A nanobody against a RelE/ParE family toxin, step by step

The starting design is a 124-residue nanobody that sits against a mostly helical face of its target, a RelE/ParE family toxin from a type II toxin-antitoxin system of Bacteroidota. Nothing here comes from a binding experiment: every structure and every effect is a prediction.

Target sequence: MVEVIWTKKALGQLERAVKYIQDEQGTSYAKIVLNKILDSTELLENHPNIGTIEPLLKHKKSEYRFLVVWSYKIIYRMTKSKVVISRVFHTSRDPKKLKGI

Starting design: QVQLVESGGGMVQPGGSLRLSCAASGFTLSYGYMAWVRRAPGKGPEWVSTIDLVFSFTYYADSVKGRFTISRDNAKNTLYLQMNSLKPEDTALYYCARGRGSGYYYNVGAMDYWGQGTQVTVSS

Structure prediction before any mutation:
Amino acid sequence: MVEVIWTKKALGQLERAVKYIQDEQGTSYAKIVLNKILDSTELLENHPNIGTIEPLLKHKKSEYRFLVVWSYKIIYRMTKSKVVISRVFHTSRDPKKLKGI
Amino acid sequence: QVQLVESGGGMVQPGGSLRLSCAASGFTLSYGYMAWVRRAPGKGPEWVSTIDLVFSFTYYADSVKGRFTISRDNAKNTLYLQMNSLKPEDTALYYCARGRGSGYYYNVGAMDYWGQGTQVTVSS
């Protein structure tokens, strides 16, 4: 079992995504999406390798993987003891959201 | 070291109000859920209310909806439960708890840290 932690950037992206969903589709649906994202990332505690290796980040020293939860892509990297949730964004914005990672 | 310490319980007459506090230490409340759970004498744990730590959505059991309000103060790392219009059936030991986000927001079995509880007694 590894610890799952979130960067400040990833949490900010999640908050903005949830706000967007709330504004566009209502509070009930936003709650559902938030819950699903948090549940899916928690699975990484016991199954850190279930995400797909991120091909655009193969050059990095850390191994980056992603999960897709409905229309949201969640980028994480692995260390020996931790999974670090690094980015959360709508799948239509994939290349732009990997800058600076 | 993670610690949750509840306070603010006491005795109150029906219709009265109390505000419970849960001071968190040993971690920053950055994601997941915080919840209030109560245990009445001779009963198992009953979920009361939850707040998420990302967007601050709130959730309430039907039995307390409209009477209880969950809130948090990030600067103080503190969770609150404002309890109004208290009834004898609200008598219980009230715990705060932290969840990591597994399962849904009312899943008592998914909570990984618990406080010691604070007693609320509602009687004439």
């Amino acid at each position: 079992m590894v610890e799952v932690i979130w960067t400040k950037k990833a949490l900010g992206q999640l908050e903005r995504a949830v706000k967007y969903i709330q504004d566009e589709q209502g509070t009930s649906y936003a709650k559902i999406v938030l819950n699903k994202i948090l549940d899916s990332t928690e699975l990484l505690e016991n199954h850190p390798n279930i995400g797909t290796i991120e091909p655009l980040l193969k050059h990095k020293k850390s191994e980056y993987r992603f999960l897709v939860v409905w229309s949201y892509k969640i980028i994480y990297r692995m260390t020996k003891s931790k999974v670090v949730i690094s980015r959360v964004f709508h799948t239509s914005r994939d290349p732009k959201k990997l800058k600076g990672i | 070291q993670v610690q949750l310490v509840e306070s603010g319980g006491g005795m109150v007459q029906p219709g009265g109000s109390l505000r419970l506090s849960c001071a968190a230490s040993g971690f920053t409340l950055s994601y997941g859920y915080m919840a209030w759970v109560r245990r009445a004498p001779g009963k198992g744990p009953e979920w009361v209310s939850t707040i998420d730590l990302v967007f601050s959505f709130t959730y309430y059991a039907d039995s307390v909806k409209g009477r209880f309000t969950i809130s948090r103060d990030n600067a103080k790392n503190t969770l609150y439960l404002q309890m109004n219009s208290l009834k004898p059936e609200d008598t219980a030991l009230y715990y705060c708890a932290r969840g990591r986000g597994s399962g849904y927001y009312y899943n008592v079995g998914a909570m990984d840290y618990w406080g010691q509880g604070t007693q609320v007694t509602v009687s004439s």

Residues are numbered sequentially along each chain, without an antibody numbering scheme. The binder's CDR2 loop lays Val54, Phe55 and Phe57 over a hydrophobic patch around target Leu14, Val18 and Leu34. CDR1 reaches a strand at target Val4 and Trp6, while CDR3 faces the target's acidic Asp39, Glu42 and Glu45. Each step mutates the binder and is compared with the running best, initially this design.

Step 1, D52E, lengthens an aspartate that rests against target Leu34. The mutation is computed to be unfavorable and is dropped. No reliable bound arrangement emerges, so poor accommodation of the longer acid is only a guess.

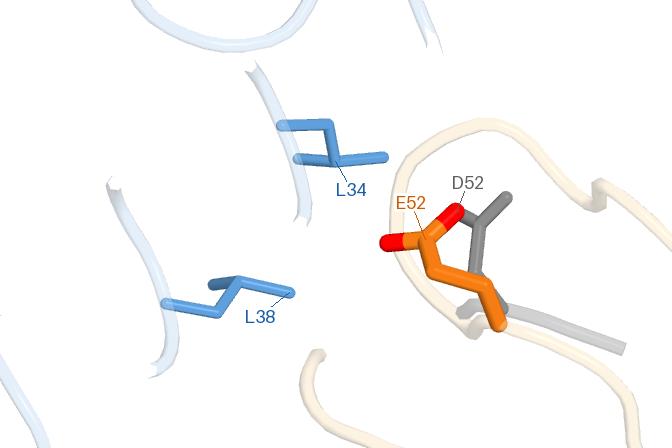
D52E near target Leu34 and Leu38, with the old side chain gray, the new one orange and target residues blue. Here and below, any dashes link polar atoms that lie close in one sampled model; only those that persist from model to model count as bonds in the text.

Step 2 combines S102K and Y105L. The Ser102 backbone hydrogen-bonds to target Asp39 and Glu42, and Tyr105 grazes target Asn35. The pair brings a predicted gain and becomes the running best. Lys102 keeps the backbone bond to Asp39, Leu105 still grazes Asn35, and binder Tyr59 acquires a hydrogen bond to Asn35. These contacts do not reveal which mutation helps.

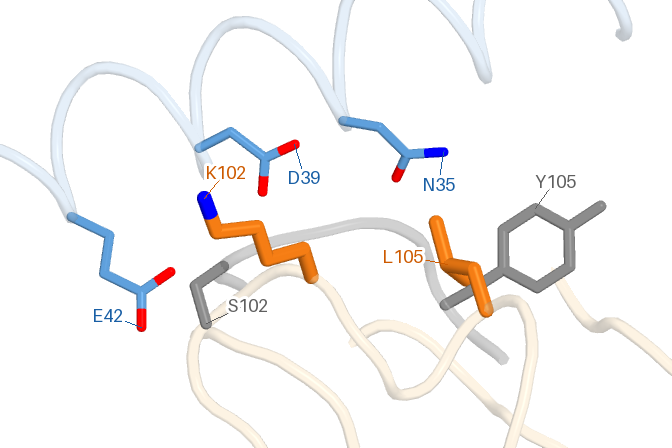
S102K and Y105L beside target Asn35, Asp39 and Glu42.

Step 3 makes S30V and R100N. Ser30 brushes target Leu11, while Arg100 forms a salt bridge with target Glu45. The predicted loss is large, and neither mutation is kept. The variant has no dependable placement; removing a positive charge beside an acidic surface may contribute.

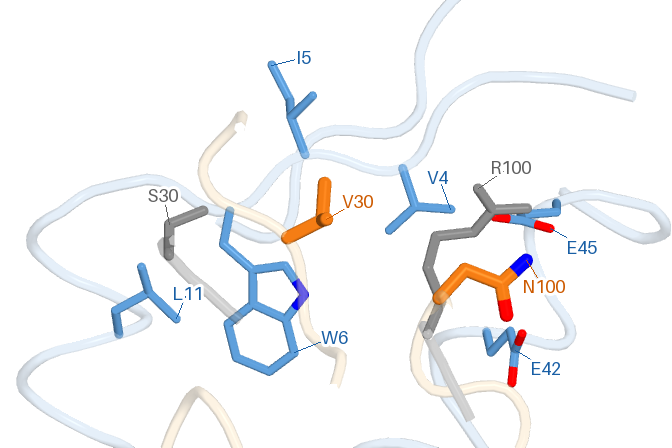
S30V and R100N, overlaid on the earlier pose, near target Leu11, Glu42 and Glu45.

Step 4 pairs F57D with G101H. Phe57 nestles among target Val18, Thr27, Ala30, Lys31 and Leu34, and the Gly101 backbone hydrogen-bonds to target Glu42. This variant is predicted to bind far more weakly and is set aside. Its position is uncertain, but burying a carboxylate in place of a nonpolar ring would probably be costly.

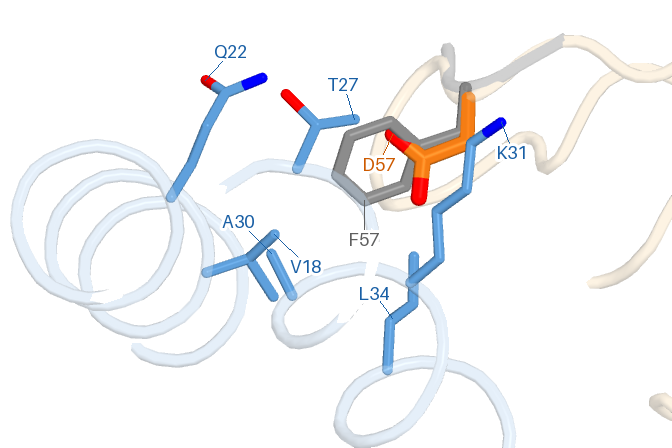
F57D, overlaid on the earlier pose, among target Val18, Thr27, Ala30, Lys31 and Leu34.

Step 5, S30G with R100Q, again changes the serine near target Leu11 and the arginine paired with target Glu45. It is computed to be strongly unfavorable, so the running best stands. No convincing complex forms. Glutamine is longer than asparagine but also neutral, so the lost salt bridge remains a suspect.

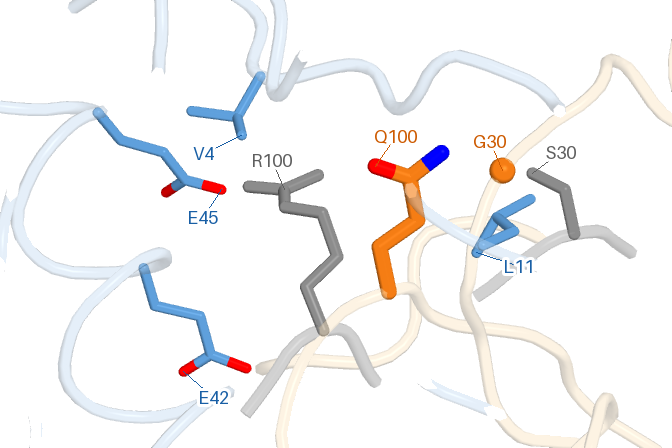
S30G and R100Q with target Val4, Leu11, Glu42 and Glu45.

Step 6, K102S, reverts the lysine whose backbone bonds to target Asp39. Predicted binding is essentially unchanged, and the running best retains lysine. Serine keeps that bond, adds another to Asp39 and contacts target Asn35. Since this variant differs from the start only by Y105L, that mutation probably accounts for step 2.

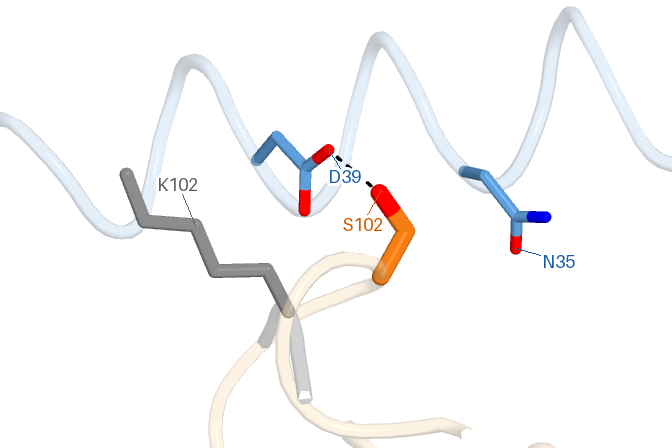
K102S beside target Asn35 and Asp39.

Step 7 introduces S30I and Y59W. Ser30 lies at the edge of target Leu11; Tyr59 leans on target Lys31 and hydrogen-bonds to Asn35. A large predicted loss rules the pair out. The new contacts cannot be trusted, though a bulkier ring lacking tyrosine's hydroxyl might fit poorly.

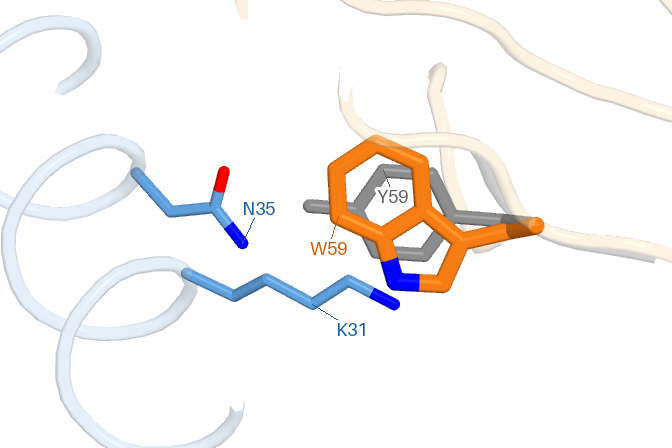
Y59W beside target Lys31 and Asn35.

Step 8 makes Y31I and Y104S. Tyr31 lies against target Trp6 and hydrogen-bonds to the target's Val4 backbone, whereas Tyr104 has no lasting contact. The pair is computed to be favorable and is carried forward. Ile31 gives up the hydrogen bond but reaches target Leu11 and Leu38 as well as Trp6, and Ser104 stays disengaged. Broader hydrophobic packing is a plausible reason, although an indirect effect of Y104S cannot be excluded.

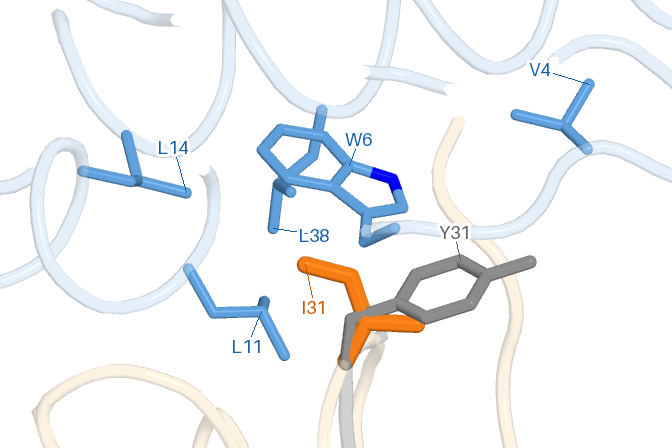
Y31I among target Val4, Trp6, Leu11, Leu14 and Leu38.

Step 9 applies F55H and F57D. Phe55 lies along the target helix bearing Val18, Lys19 and Gln22, and Phe57 spans the patch around target Val18 and Leu34. Much weaker binding is predicted, and both phenylalanines stay. The variant finds no clear seat, perhaps because polar side chains cover this nonpolar surface poorly.

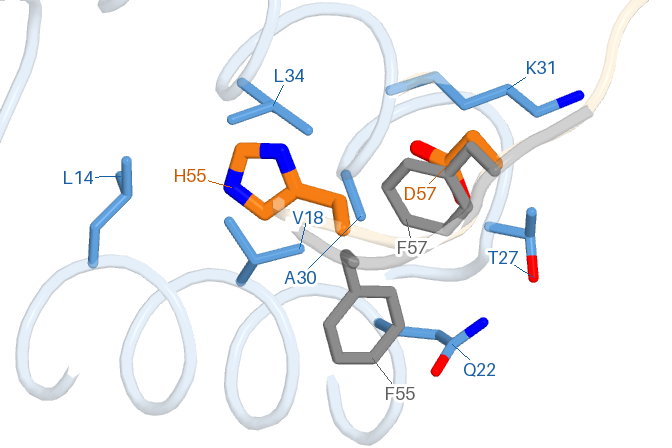
F55H and F57D, overlaid on the earlier pose, near target Val18, Gln22, Lys31 and Leu34.

Step 10 applies K102S to the present running best, where Lys102 touches target Glu42 and bonds through its backbone to target Asp39. This time there is a predicted gain, and serine is adopted. It again adds a hydrogen bond to Asp39 and contact with target Asn35, while binder Ile31 loses target Leu11. A small hydroxyl suits a nearby carboxylate, but the same contacts brought no gain in step 6, so the benefit seems to depend on the surrounding sequence.

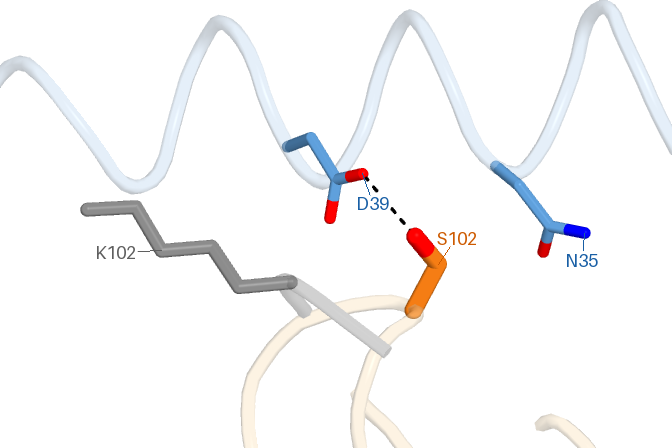
K102S beside target Asn35 and Asp39, with the old binder overlaid on the new pose.

Step 11 joins F57Q and R100K, changing the ring between target Val18 and Leu34 and the arginine that pairs with target Glu45. The result is a large predicted loss, and both are discarded. No trustworthy pose results. Positive charge is conserved here, which casts suspicion on the missing ring, though lysine may also lack arginine's reach.

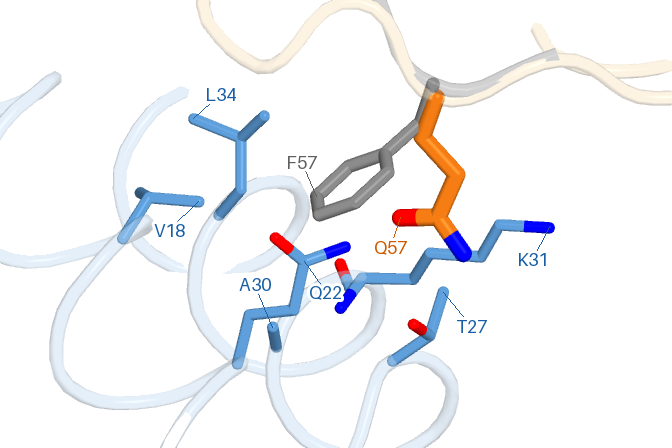
F57Q, overlaid on the earlier pose, among target Val18, Thr27, Ala30, Lys31 and Leu34.

Step 12 is F55E alone, replacing a ring that covers target Val18, Lys19 and Gln22. It is computed to be highly unfavorable and is not retained. The binding geometry is unresolved. Any attraction to Lys19 apparently cannot repay the lost nonpolar packing.

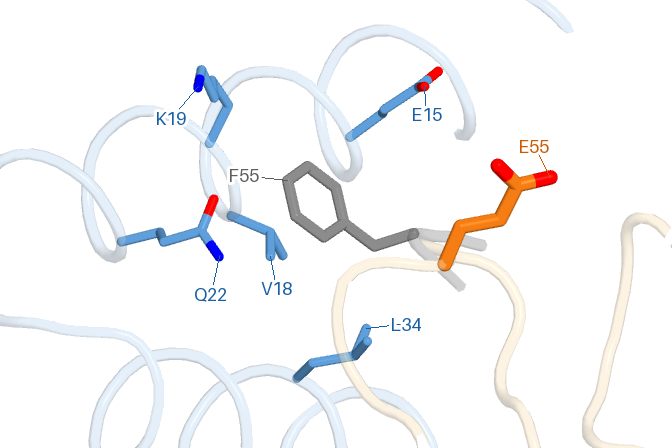
F55E, overlaid on the earlier pose, near target Glu15, Val18, Lys19 and Gln22.

Step 13 combines I31T and F55L. Ile31 contacts target Trp6 and Leu38, and Phe55 contacts target Val18, Lys19 and Gln22. The variant is predicted to bind much more weakly and is dropped. Thr31 holds no steady contact, and Leu55 shifts onto target Leu14, Glu15, Val18 and Leu34. Binder Tyr33, Asp52 and Val54 also lose contacts with target leucines, suggesting a general loosening of the hydrophobic interface.

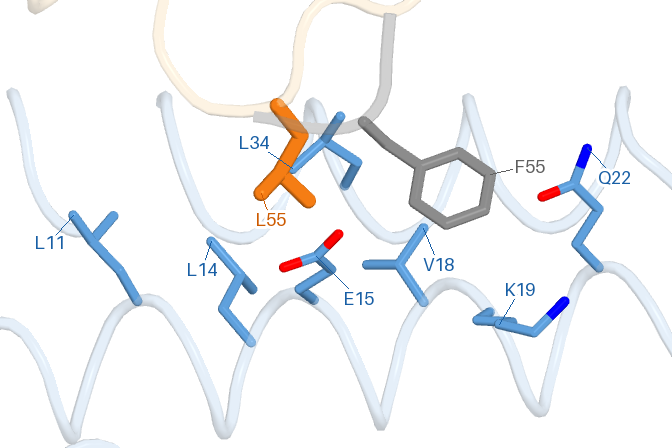
F55L among target Leu14, Glu15, Val18, Lys19, Gln22 and Leu34.

Step 14 couples F55L, at that same helix contact, with L105G, at the leucine skimming target Asn35. A large predicted loss leaves the running best in place. Leu55 meets target Glu15, Val18 and Lys19 but misses Gln22, and Gly105 has no stable partner. Despite some new packing elsewhere, binder Tyr59 and Ser102 lose their contacts with Asn35. Either the smaller side chain at 55 or a more flexible CDR3 could be responsible.

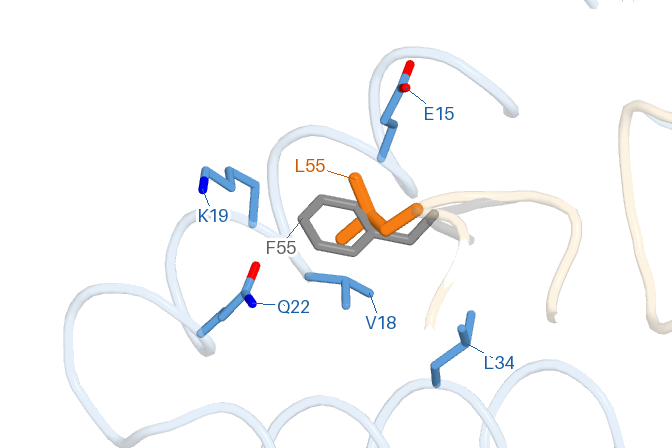
F55L beside target Glu15, Val18, Lys19 and Gln22.

Step 15 makes F55Y and Y59R. Phe55 sits over target Val18, Lys19 and Gln22, while Tyr59 engages target Lys31 and Asn35. The combination is computed to be very unfavorable and is rejected. Without a credible pose the reasons are tentative: arginine may be repelled by Lys31, or the added hydroxyl may crowd the helix.

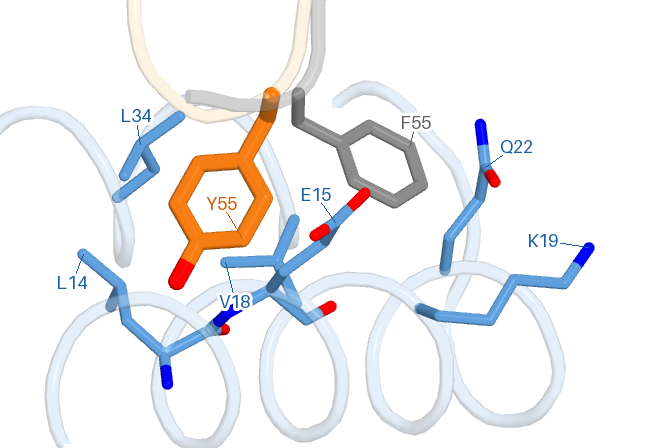
F55Y, overlaid on the earlier pose, near target Glu15, Val18, Lys19 and Gln22.

Step 16 brings together I31W and D52E. Ile31 rests on target Trp6 and Leu38, and Asp52 on target Leu34. The variant is predicted to bind more tightly and becomes the running best. Trp31 contacts Trp6, and Glu52 keeps Leu34. Binder Val54 trades target Leu34 and Leu38 for Glu15, binder Arg100 gains contact with target Glu42, and binder Thr58 loses its backbone bond to target Lys31. Packing between the tryptophans may help, but the contacts offer no clear explanation. D52E was unfavorable alone in step 1, so its cost is either outweighed or absent in this setting.

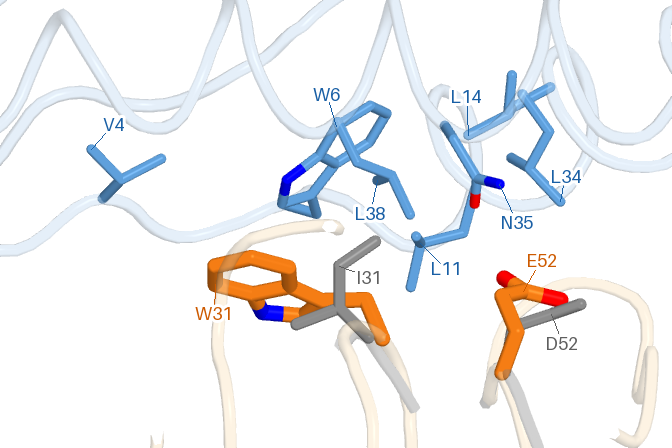
I31W and D52E near target Trp6, Leu11, Leu34 and Leu38.

Step 17 tries Y59L and G101A. Tyr59 lies against target Lys31, and Gly101 lightly touches target Asp39 and Glu42. The predicted loss is large, and neither is kept. No settled arrangement appears. Leucine may be a poor substitute for a flat ring, or alanine may restrict the loop's backbone.

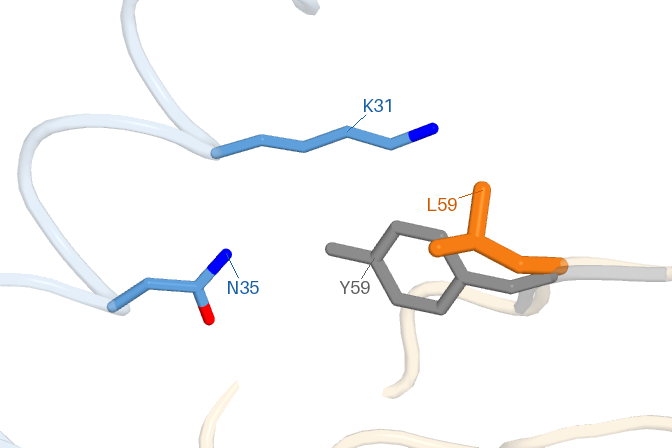
Y59L, overlaid on the earlier pose, beside target Lys31 and Asn35.

Step 18 makes G101E and S102R. Gly101 borders target Asp39 and Glu42, while Ser102 hydrogen-bonds to Asp39 and touches target Asn35. The pair is computed to be strongly unfavorable and is discarded. Its placement is unreliable, but glutamate would plausibly be repelled by these acids.

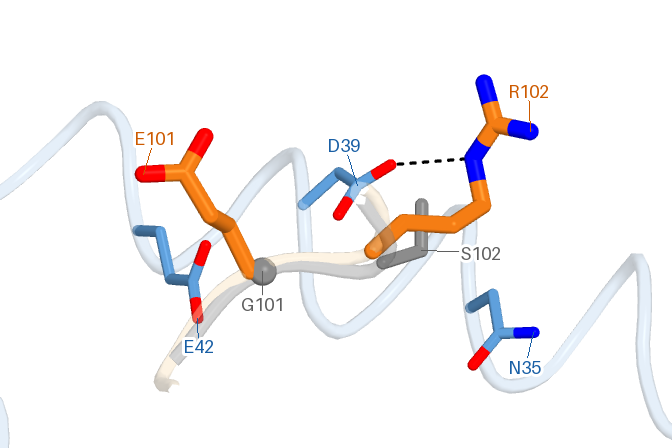
G101E and S102R beside target Asn35, Asp39 and Glu42.

Step 19 combines F55L and S102R. Phe55 now covers target Glu15, Val18, Lys19 and Gln22, and Ser102 engages target Asn35 and Asp39. Far weaker binding is predicted, so the running best is unchanged. Leu55 exchanges Gln22 for target Leu34, and Arg102 forms a salt bridge with target Glu42 in place of serine's contacts. The new charge pair seems insufficient to offset what is lost.

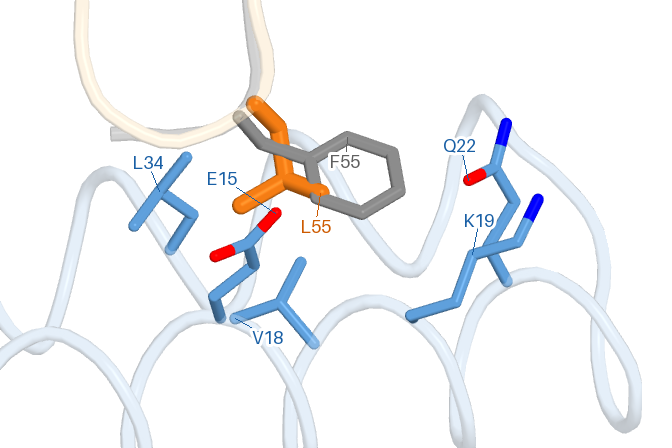
F55L among target Glu15, Val18, Lys19, Gln22 and Leu34.

The overall best is the design from step 16, which differs from the start by Y31W, D52E, Y104S and Y105L. It shows a large predicted gain over the start, and its interface is modelled with confidence.

Final design: QVQLVESGGGMVQPGGSLRLSCAASGFTLSWGYMAWVRRAPGKGPEWVSTIELVFSFTYYADSVKGRFTISRDNAKNTLYLQMNSLKPEDTALYYCARGRGSGSLYNVGAMDYWGQGTQVTVSS

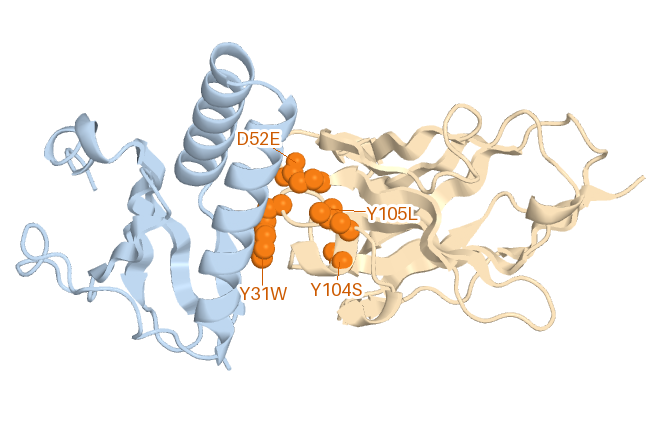
The final complex, with the target pale blue, the binder pale orange and side chains that differ from the start as orange spheres.

Against this target, the predictions favor phenylalanines at binder positions 55 and 57, covering the helical patch around target Val18 and Leu34. Every variant replacing either ring fares much worse, even with leucine or tyrosine at 55, although only F55E is tested alone. The favored designs also put a sizable hydrophobic residue at 31 against target Trp6, and retain binder Tyr33 against target Asn35 and Leu38 and binder Tyr59 against target Lys31. Glutamate at 52 is supported only in the design containing Trp31.

Facing the target's acidic stretch, the predictions favor binder Arg100, Gly101 and Ser102, with the serine bonded to target Asp39, and leucine over tyrosine at the peripheral position 105. They argue against polar or charged replacements for the CDR2 phenylalanines and, on the less direct evidence of paired mutations, against replacing the binder's Tyr59 or Arg100, enlarging its Gly101, or trading its Ser102 for arginine.